Mutating a nanobody against a cystatin domain-containing protein

The target was a cystatin domain-containing protein: MSSVSKNQMGPVKDVDPKIAEIVSTREIKHAAIHALHEKHRENKMHKFVEDNFQEHVQAWKPLKYAEEVVAYGVNYFVKVQIAPTLCVHIRVHRQKHHDVWDFYSLHETIKHNQATCIWTIDEPLVYFNA

The starting nanobody, numbered sequentially like the target: QVQLVESGGGLVQPGGSLRLSCAASGFTSDEILYAWFRQAPGKEREGVSWLDAITGSTTYVDSVKDRFTISRHNANNTVYLQMNMLKPEDTAIYYCAAFVLSGRVRIGRDSYYWGQGTQVTVSS

Every structure, gain, loss and tie described here was computed rather than measured.

The first mutant combined Phe99→Tyr, Leu101→Gly and Gly108→Tyr in the nanobody's CDR3 loop. Phe99 lay against the target's Glu27, Leu101 against its His30, Ala31 and His34, and Gly108 only grazed it. Carrying these mutations, the nanobody was predicted to bind far worse than the starting design. No reliable complex emerged, perhaps because glycine left that patch of target helix uncovered.

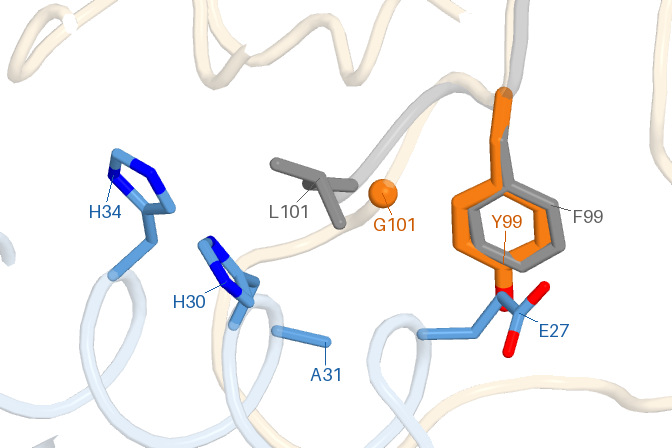
Leu101→Gly and Phe99→Tyr overlaid on the earlier pose near target Glu27, His30, Ala31 and His34, with old side chains gray, new ones orange and target residues blue. Here and below, any dashes link polar atoms that lie close in one sampled model; the text follows the consensus of the predictions, so the two can differ.

Next came Leu33→Ala in CDR1, with Leu101→Pro and Arg106→Lys. Leu33 touched the target's Arg26 and His30, while Arg106 rested on its Val100 and formed a salt bridge with its Asp102. After these mutations, predicted affinity was far lower, and the pose was uncertain. Lysine kept the charge, but losing both leucines may have removed too much nonpolar surface.

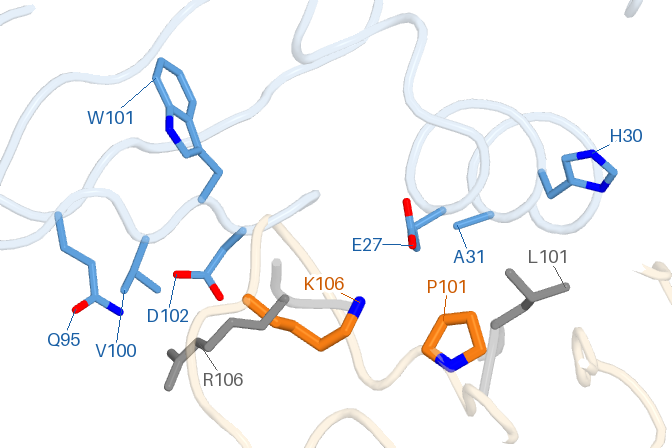
Arg106→Lys and Leu101→Pro overlaid near target His30, Ala31, Val100 and Asp102.

Phe99→His, Ile107→Met and Tyr112→Val followed. Ile107 nestled among the target's Ile22, Thr25, Glu27 and Trp101, pairing backbones with the tryptophan, and Tyr112 hydrogen-bonded to target Glu27. The calculations indicated that the trio strongly disfavored complex formation. No dependable pose was found, but all three changes altered neighbors of that glutamate, and valine could not replace the tyrosine's hydrogen bond.

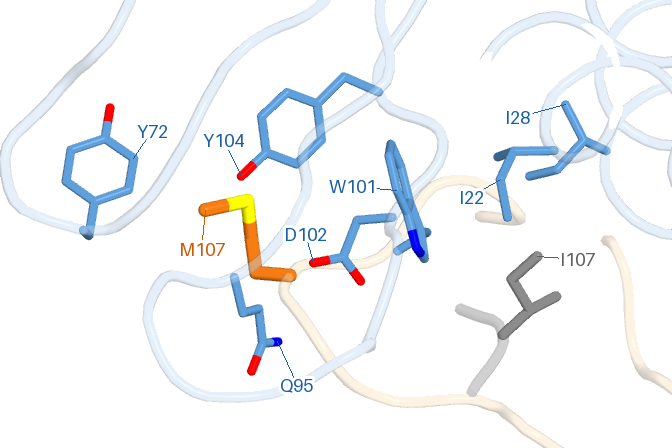
Ile107→Met overlaid near target Ile22, Ile28 and Trp101.

Another mutant joined Val105→Gln, Arg106→Ser and Tyr112→Leu. Val105 touched the target's Ala31 and Phe103, pairing backbones with the latter. The prediction was a large regression from the working design, still the starting sequence, with no trustworthy pose. Giving up both the salt bridge and the tyrosine's hydrogen bond was a plausible cause.

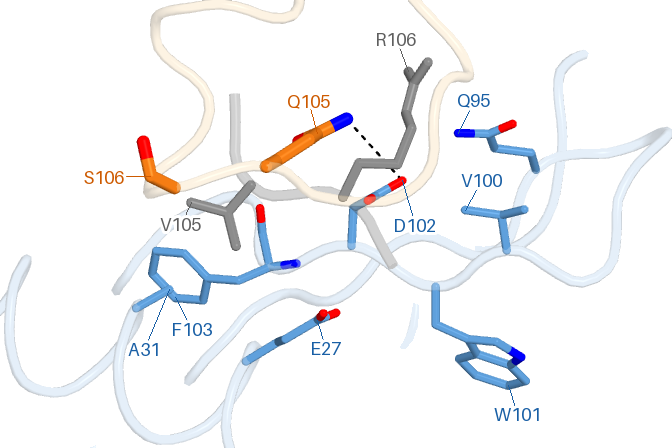
Val105→Gln and Arg106→Ser near target Ala31, Asp102 and Phe103.

Arg104→Phe, Val105→Lys and Arg106→Pro rewrote a stretch of CDR3 whose first residue only brushed target Asp102. This variant greatly reduced predicted binding and yielded no credible complex. Proline lacks a backbone NH and may have distorted the segment that paired with the target's strand.

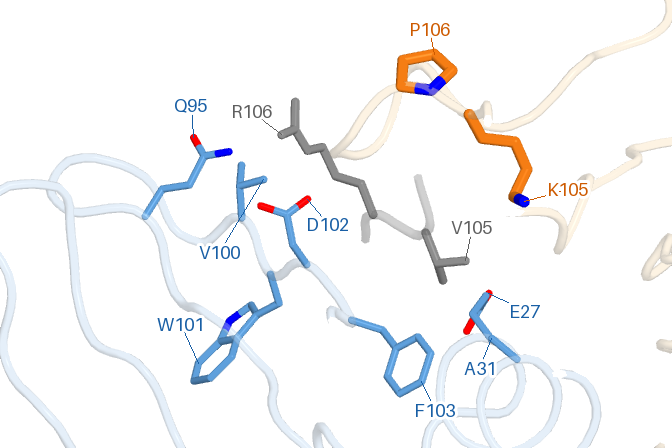
Val105→Lys and Arg106→Pro overlaid near target Ala31, Asp102 and Phe103.

Ser57→Tyr in CDR2 was tried with Arg109→Val and Tyr112→Lys. Ser57 touched the target's Phe53, and Arg109 its Val100. With these mutations, the nanobody was predicted to bind about as well as the working design, which was retained. The pose shifted: Tyr57 met target Gln54, Val109 made no lasting contact, and Lys112 bonded to the target's Asp102 and Trp101 backbone. These new links may have offset losses such as Val105's backbone pairing.

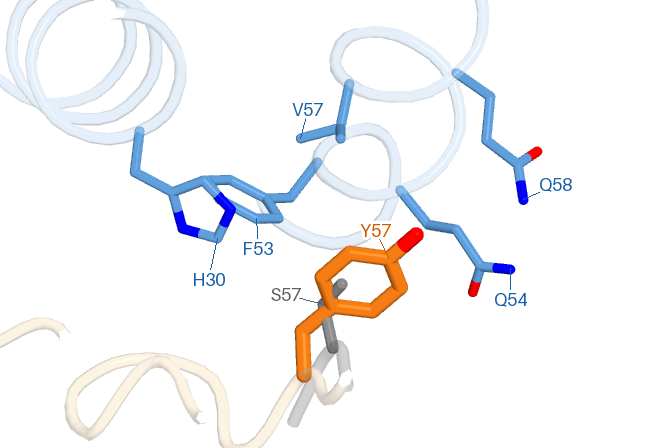
Ser57→Tyr near target Phe53, Gln54 and Val57.

Trp50→Ser and Asp52→Glu, both in CDR2, accompanied Leu101→Gly. Trp50 leaned on the target's Arg26, and Asp52 hydrogen-bonded to its His30 and His34. Computed affinity fell sharply, and the pose was unresolved. Removing two large hydrophobic side chains probably stripped packing from the helix, obscuring any effect of the glutamate.

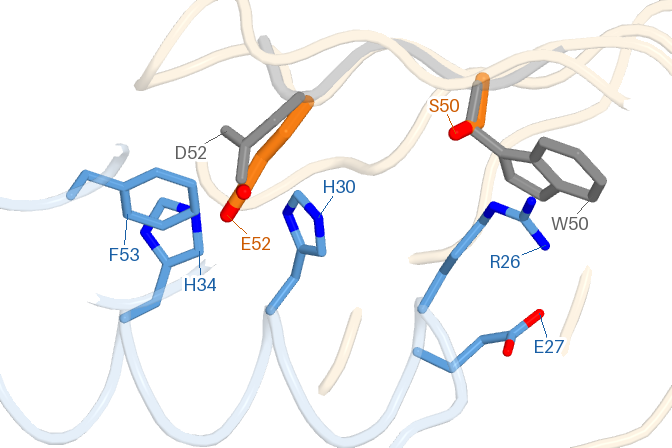
Asp52→Glu and Trp50→Ser overlaid near target Arg26, His30 and His34.

Thr55→Ser, Arg106→Gln and Tyr112→Phe changed residues touching the target's Phe53, Asp102 and Glu27, respectively. In the calculations, they strongly disfavored the complex, leaving no reliable pose. Modest as they looked, they removed a charge and a hydroxyl that had likely helped anchor CDR3 to those acidic residues.

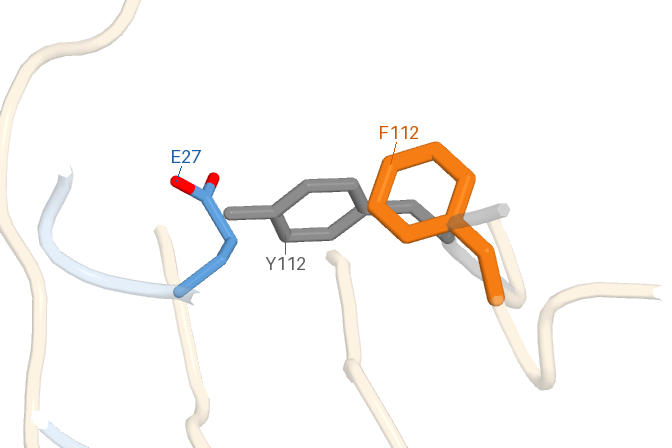
Tyr112→Phe overlaid beside target Glu27.

Then came Glu31→Pro in CDR1, Ser57→Ala and Ile107→Thr. Glu31 touched the target's His34 and sat near its like-charged Glu38. The modelled result was a large step back, without a settled pose. Threonine may have been too polar for the isoleucine's pocket, though proline could also have bent CDR1.

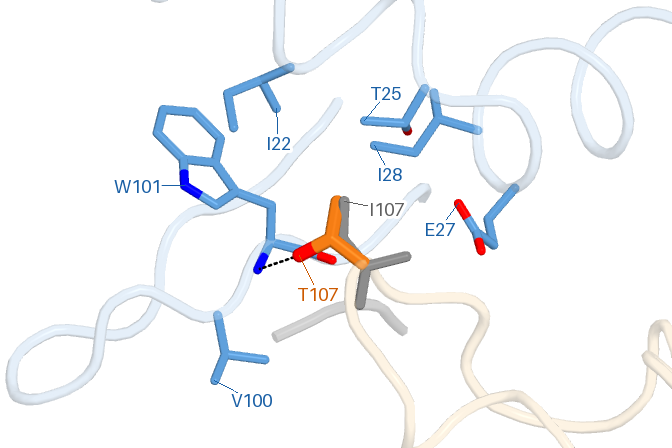
Ile107→Thr near target Ile22, Thr25, Ile28 and Trp101.

Glu31→Lys was combined with Ile54→Ala and Thr59→Asp in CDR2. Ile54 lay on the target's His34, and Thr59 hydrogen-bonded to its Arg26. This variant greatly improved predicted binding and became the working design. Asp59 formed a salt bridge with that arginine, and Ala54 only skimmed the histidine. Lys31 still touched target His34 and removed the repulsion with Glu38, although it sat near the target's positive Arg41. Better charge matching was the likely explanation.

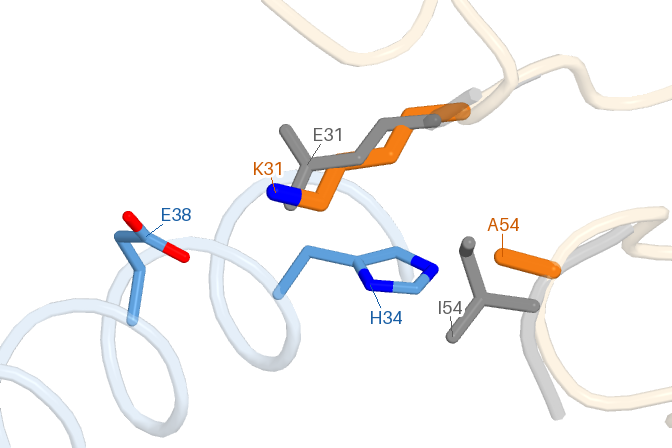
Glu31→Lys and Ile54→Ala near target His34 and Glu38.

On this background, Leu101→Phe, Ile107→Asp and Tyr112→Asn changed the residues at the target's helix face, Trp101 pocket and Glu27. The nanobody was predicted to bind worse, so they were dropped. In a shifted pose, Phe101 kept the leucine's partners, but Asp107 left the pocket and lost its backbone pairing, and Asn112 let go of target Glu27. A charge probably suited that largely nonpolar pocket poorly.

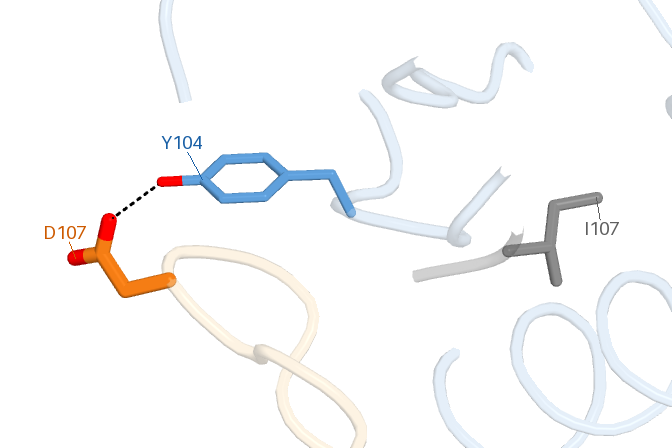
Ile107→Asp near target Tyr104, with the old binder overlaid on the new pose.

Asp52→Leu, Gly103→Lys and Arg109→Leu came next. Asp52 bonded to the target's His30 and His34, whereas Gly103 had no lasting contact and Arg109 only faint ones. Predicted affinity rose, making this the working design. Leu52 packed against target Ile33 and His34, and neighboring CDR2 residues gained contacts with target His37 and Gln54. Lys103 and Leu109 hardly engaged, so nonpolar packing at position 52 was the likeliest contributor, though it was never tested alone.

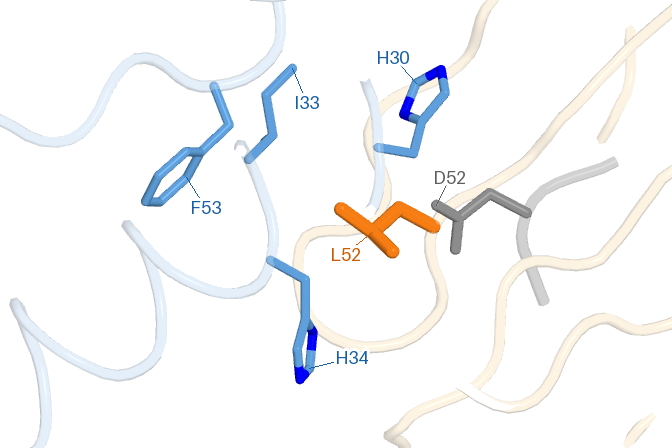
Asp52→Leu near target His30, Ile33 and His34.

Thr55→Ile, Phe99→Tyr and Ile107→Leu altered residues touching the target's His37 and Phe53, its Glu27, and its Trp101 pocket, respectively. The calculations found them roughly neutral, and they were not kept. Ile55 and Tyr99 held the same partners, while Leu107 retained the backbone pairing but lost target Ile22 and Ile28. Similar side chains seemed tolerable here, suggesting that Tyr99 alone had not sunk the first mutant.

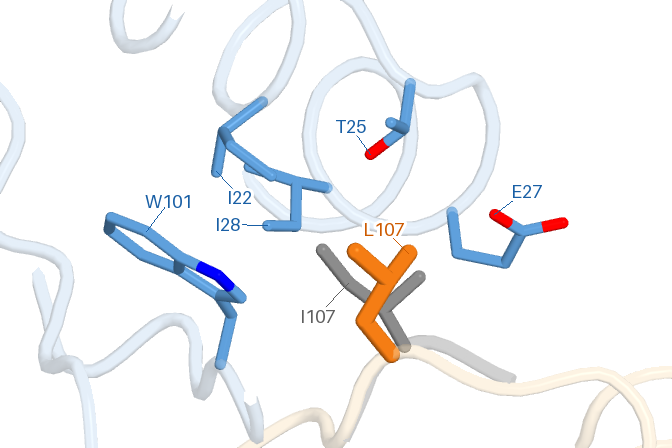
Ile107→Leu near target Ile22, Thr25, Ile28 and Trp101.

Leu52→Gly and Ala54→Leu were tried with Tyr112→Asp. Leu52 covered the target's Ile33 and His34, Ala54 grazed its His34 and His37, and Tyr112 held its Glu27. The prediction was a severe regression, with no dependable pose. Glycine removed packing, and aspartate may have been repelled by the glutamate.

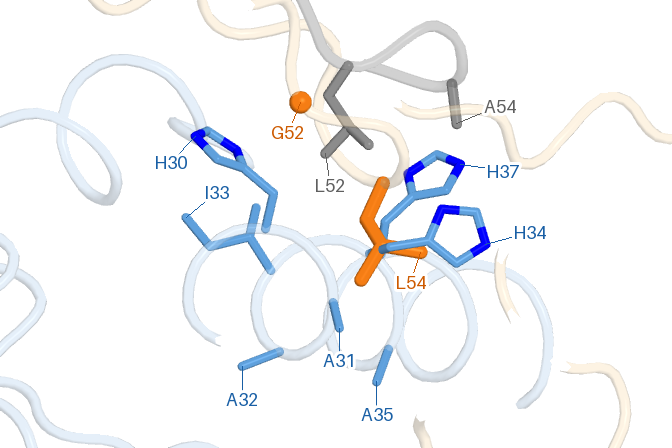
Leu52→Gly and Ala54→Leu overlaid near target Ile33, His34 and His37.

Another mutant carried Thr58→Arg, Phe99→Leu and Val100→Pro. Thr58's backbone hydrogen-bonded to the target's Gln54, Phe99 touched its Glu27, and the nanobody's Val100 had no steady partner. This variant improved predicted binding and became the working design. Those contacts stayed the same, while Arg106 added packing against target Asp102. Proline may have steadied CDR3, but the contacts did not clearly explain the gain.

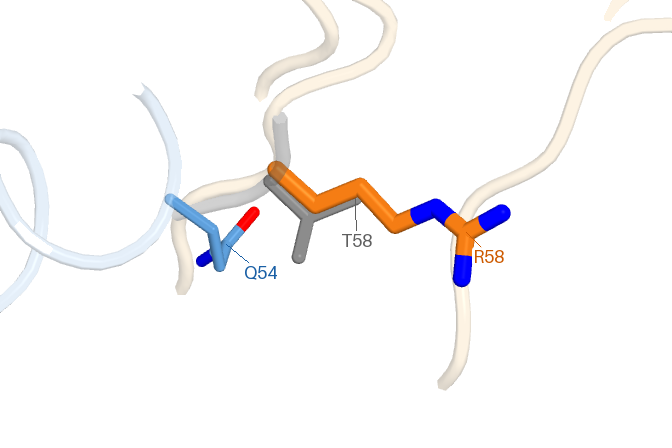
Thr58→Arg beside target Gln54.

Arg58→Thr and Asp59→Thr were combined with Ile107→Val. Arg58 bonded to the target's Gln54 and Ile107 filled its pocket, while Asp59 now formed salt bridges with its Arg26 and Lys29 and a hydrogen bond with its His30. The nanobody was predicted to bind far worse. Thr59 moved to target Phe53 and Gln54, Thr58 lost the backbone bond, and Val107 kept all its partners except target Ile22. Losing the salt bridges probably mattered most.

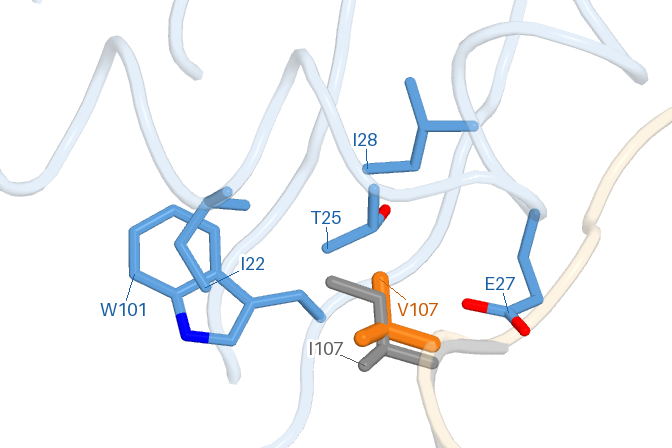
Ile107→Val near target Ile22, Thr25, Ile28 and Trp101.

Leu52→Ile, Asp59→Thr and Leu99→Phe changed the residues facing the target's Ile33 and His34, its Arg26 and Lys29, and its Glu27. Afterward, computed affinity was far lower, and no reliable pose remained. The repeated loss with Thr59 again pointed to the aspartate's charge, although isoleucine's branching might also have fitted poorly.

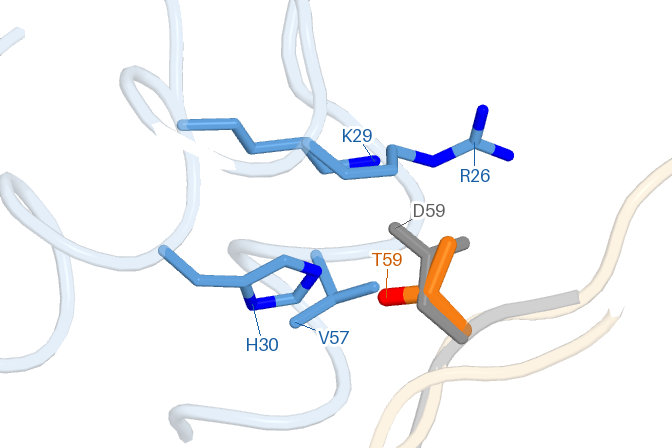
Asp59→Thr overlaid near target Arg26, Lys29, His30 and Val57.

The best design overall carried Glu31→Lys, Asp52→Leu, Ile54→Ala, Thr58→Arg, Thr59→Asp, Phe99→Leu, Val100→Pro, Gly103→Lys and Arg109→Leu. It was predicted to bind far better than the start, with a confidently modelled interface.

Its sequence was: QVQLVESGGGLVQPGGSLRLSCAASGFTSDKILYAWFRQAPGKEREGVSWLLAATGSRDYVDSVKDRFTISRHNANNTVYLQMNMLKPEDTAIYYCAALPLSKRVRIGLDSYYWGQGTQVTVSS

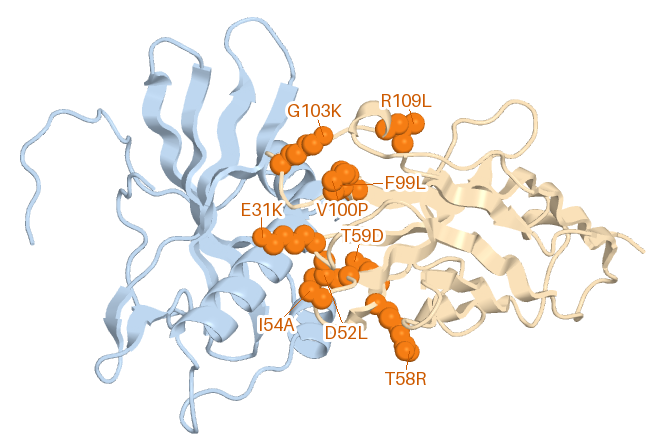
The final complex, with the target pale blue, the nanobody pale orange and changed side chains as orange spheres.

Because mutations always came in groups, individual preferences remained inferences. Along the target's helix, the predictions favored matched charges: an acidic binder residue at 59 for Arg26 and Lys29, and lysine at 31, which finally formed a salt bridge with Glu38. Between those sites, they favored hydrophobic cover from the binder's Leu33, Trp50, Leu52 and Leu101.

Along the target's strand, they favored nonpolar binder residues at 105 and 107 pairing backbones with Phe103 and Trp101, with isoleucine or leucine in the pocket at 107. They also favored the binder's Arg106 for target Asp102, and its Tyr112 for target Glu27, although Lys112 found other partners in a shifted pose. The predictions argued against shrinking the hydrophobic anchors, putting polar residues at 105 or 107, replacing Arg106, or giving up the negative charge at 59.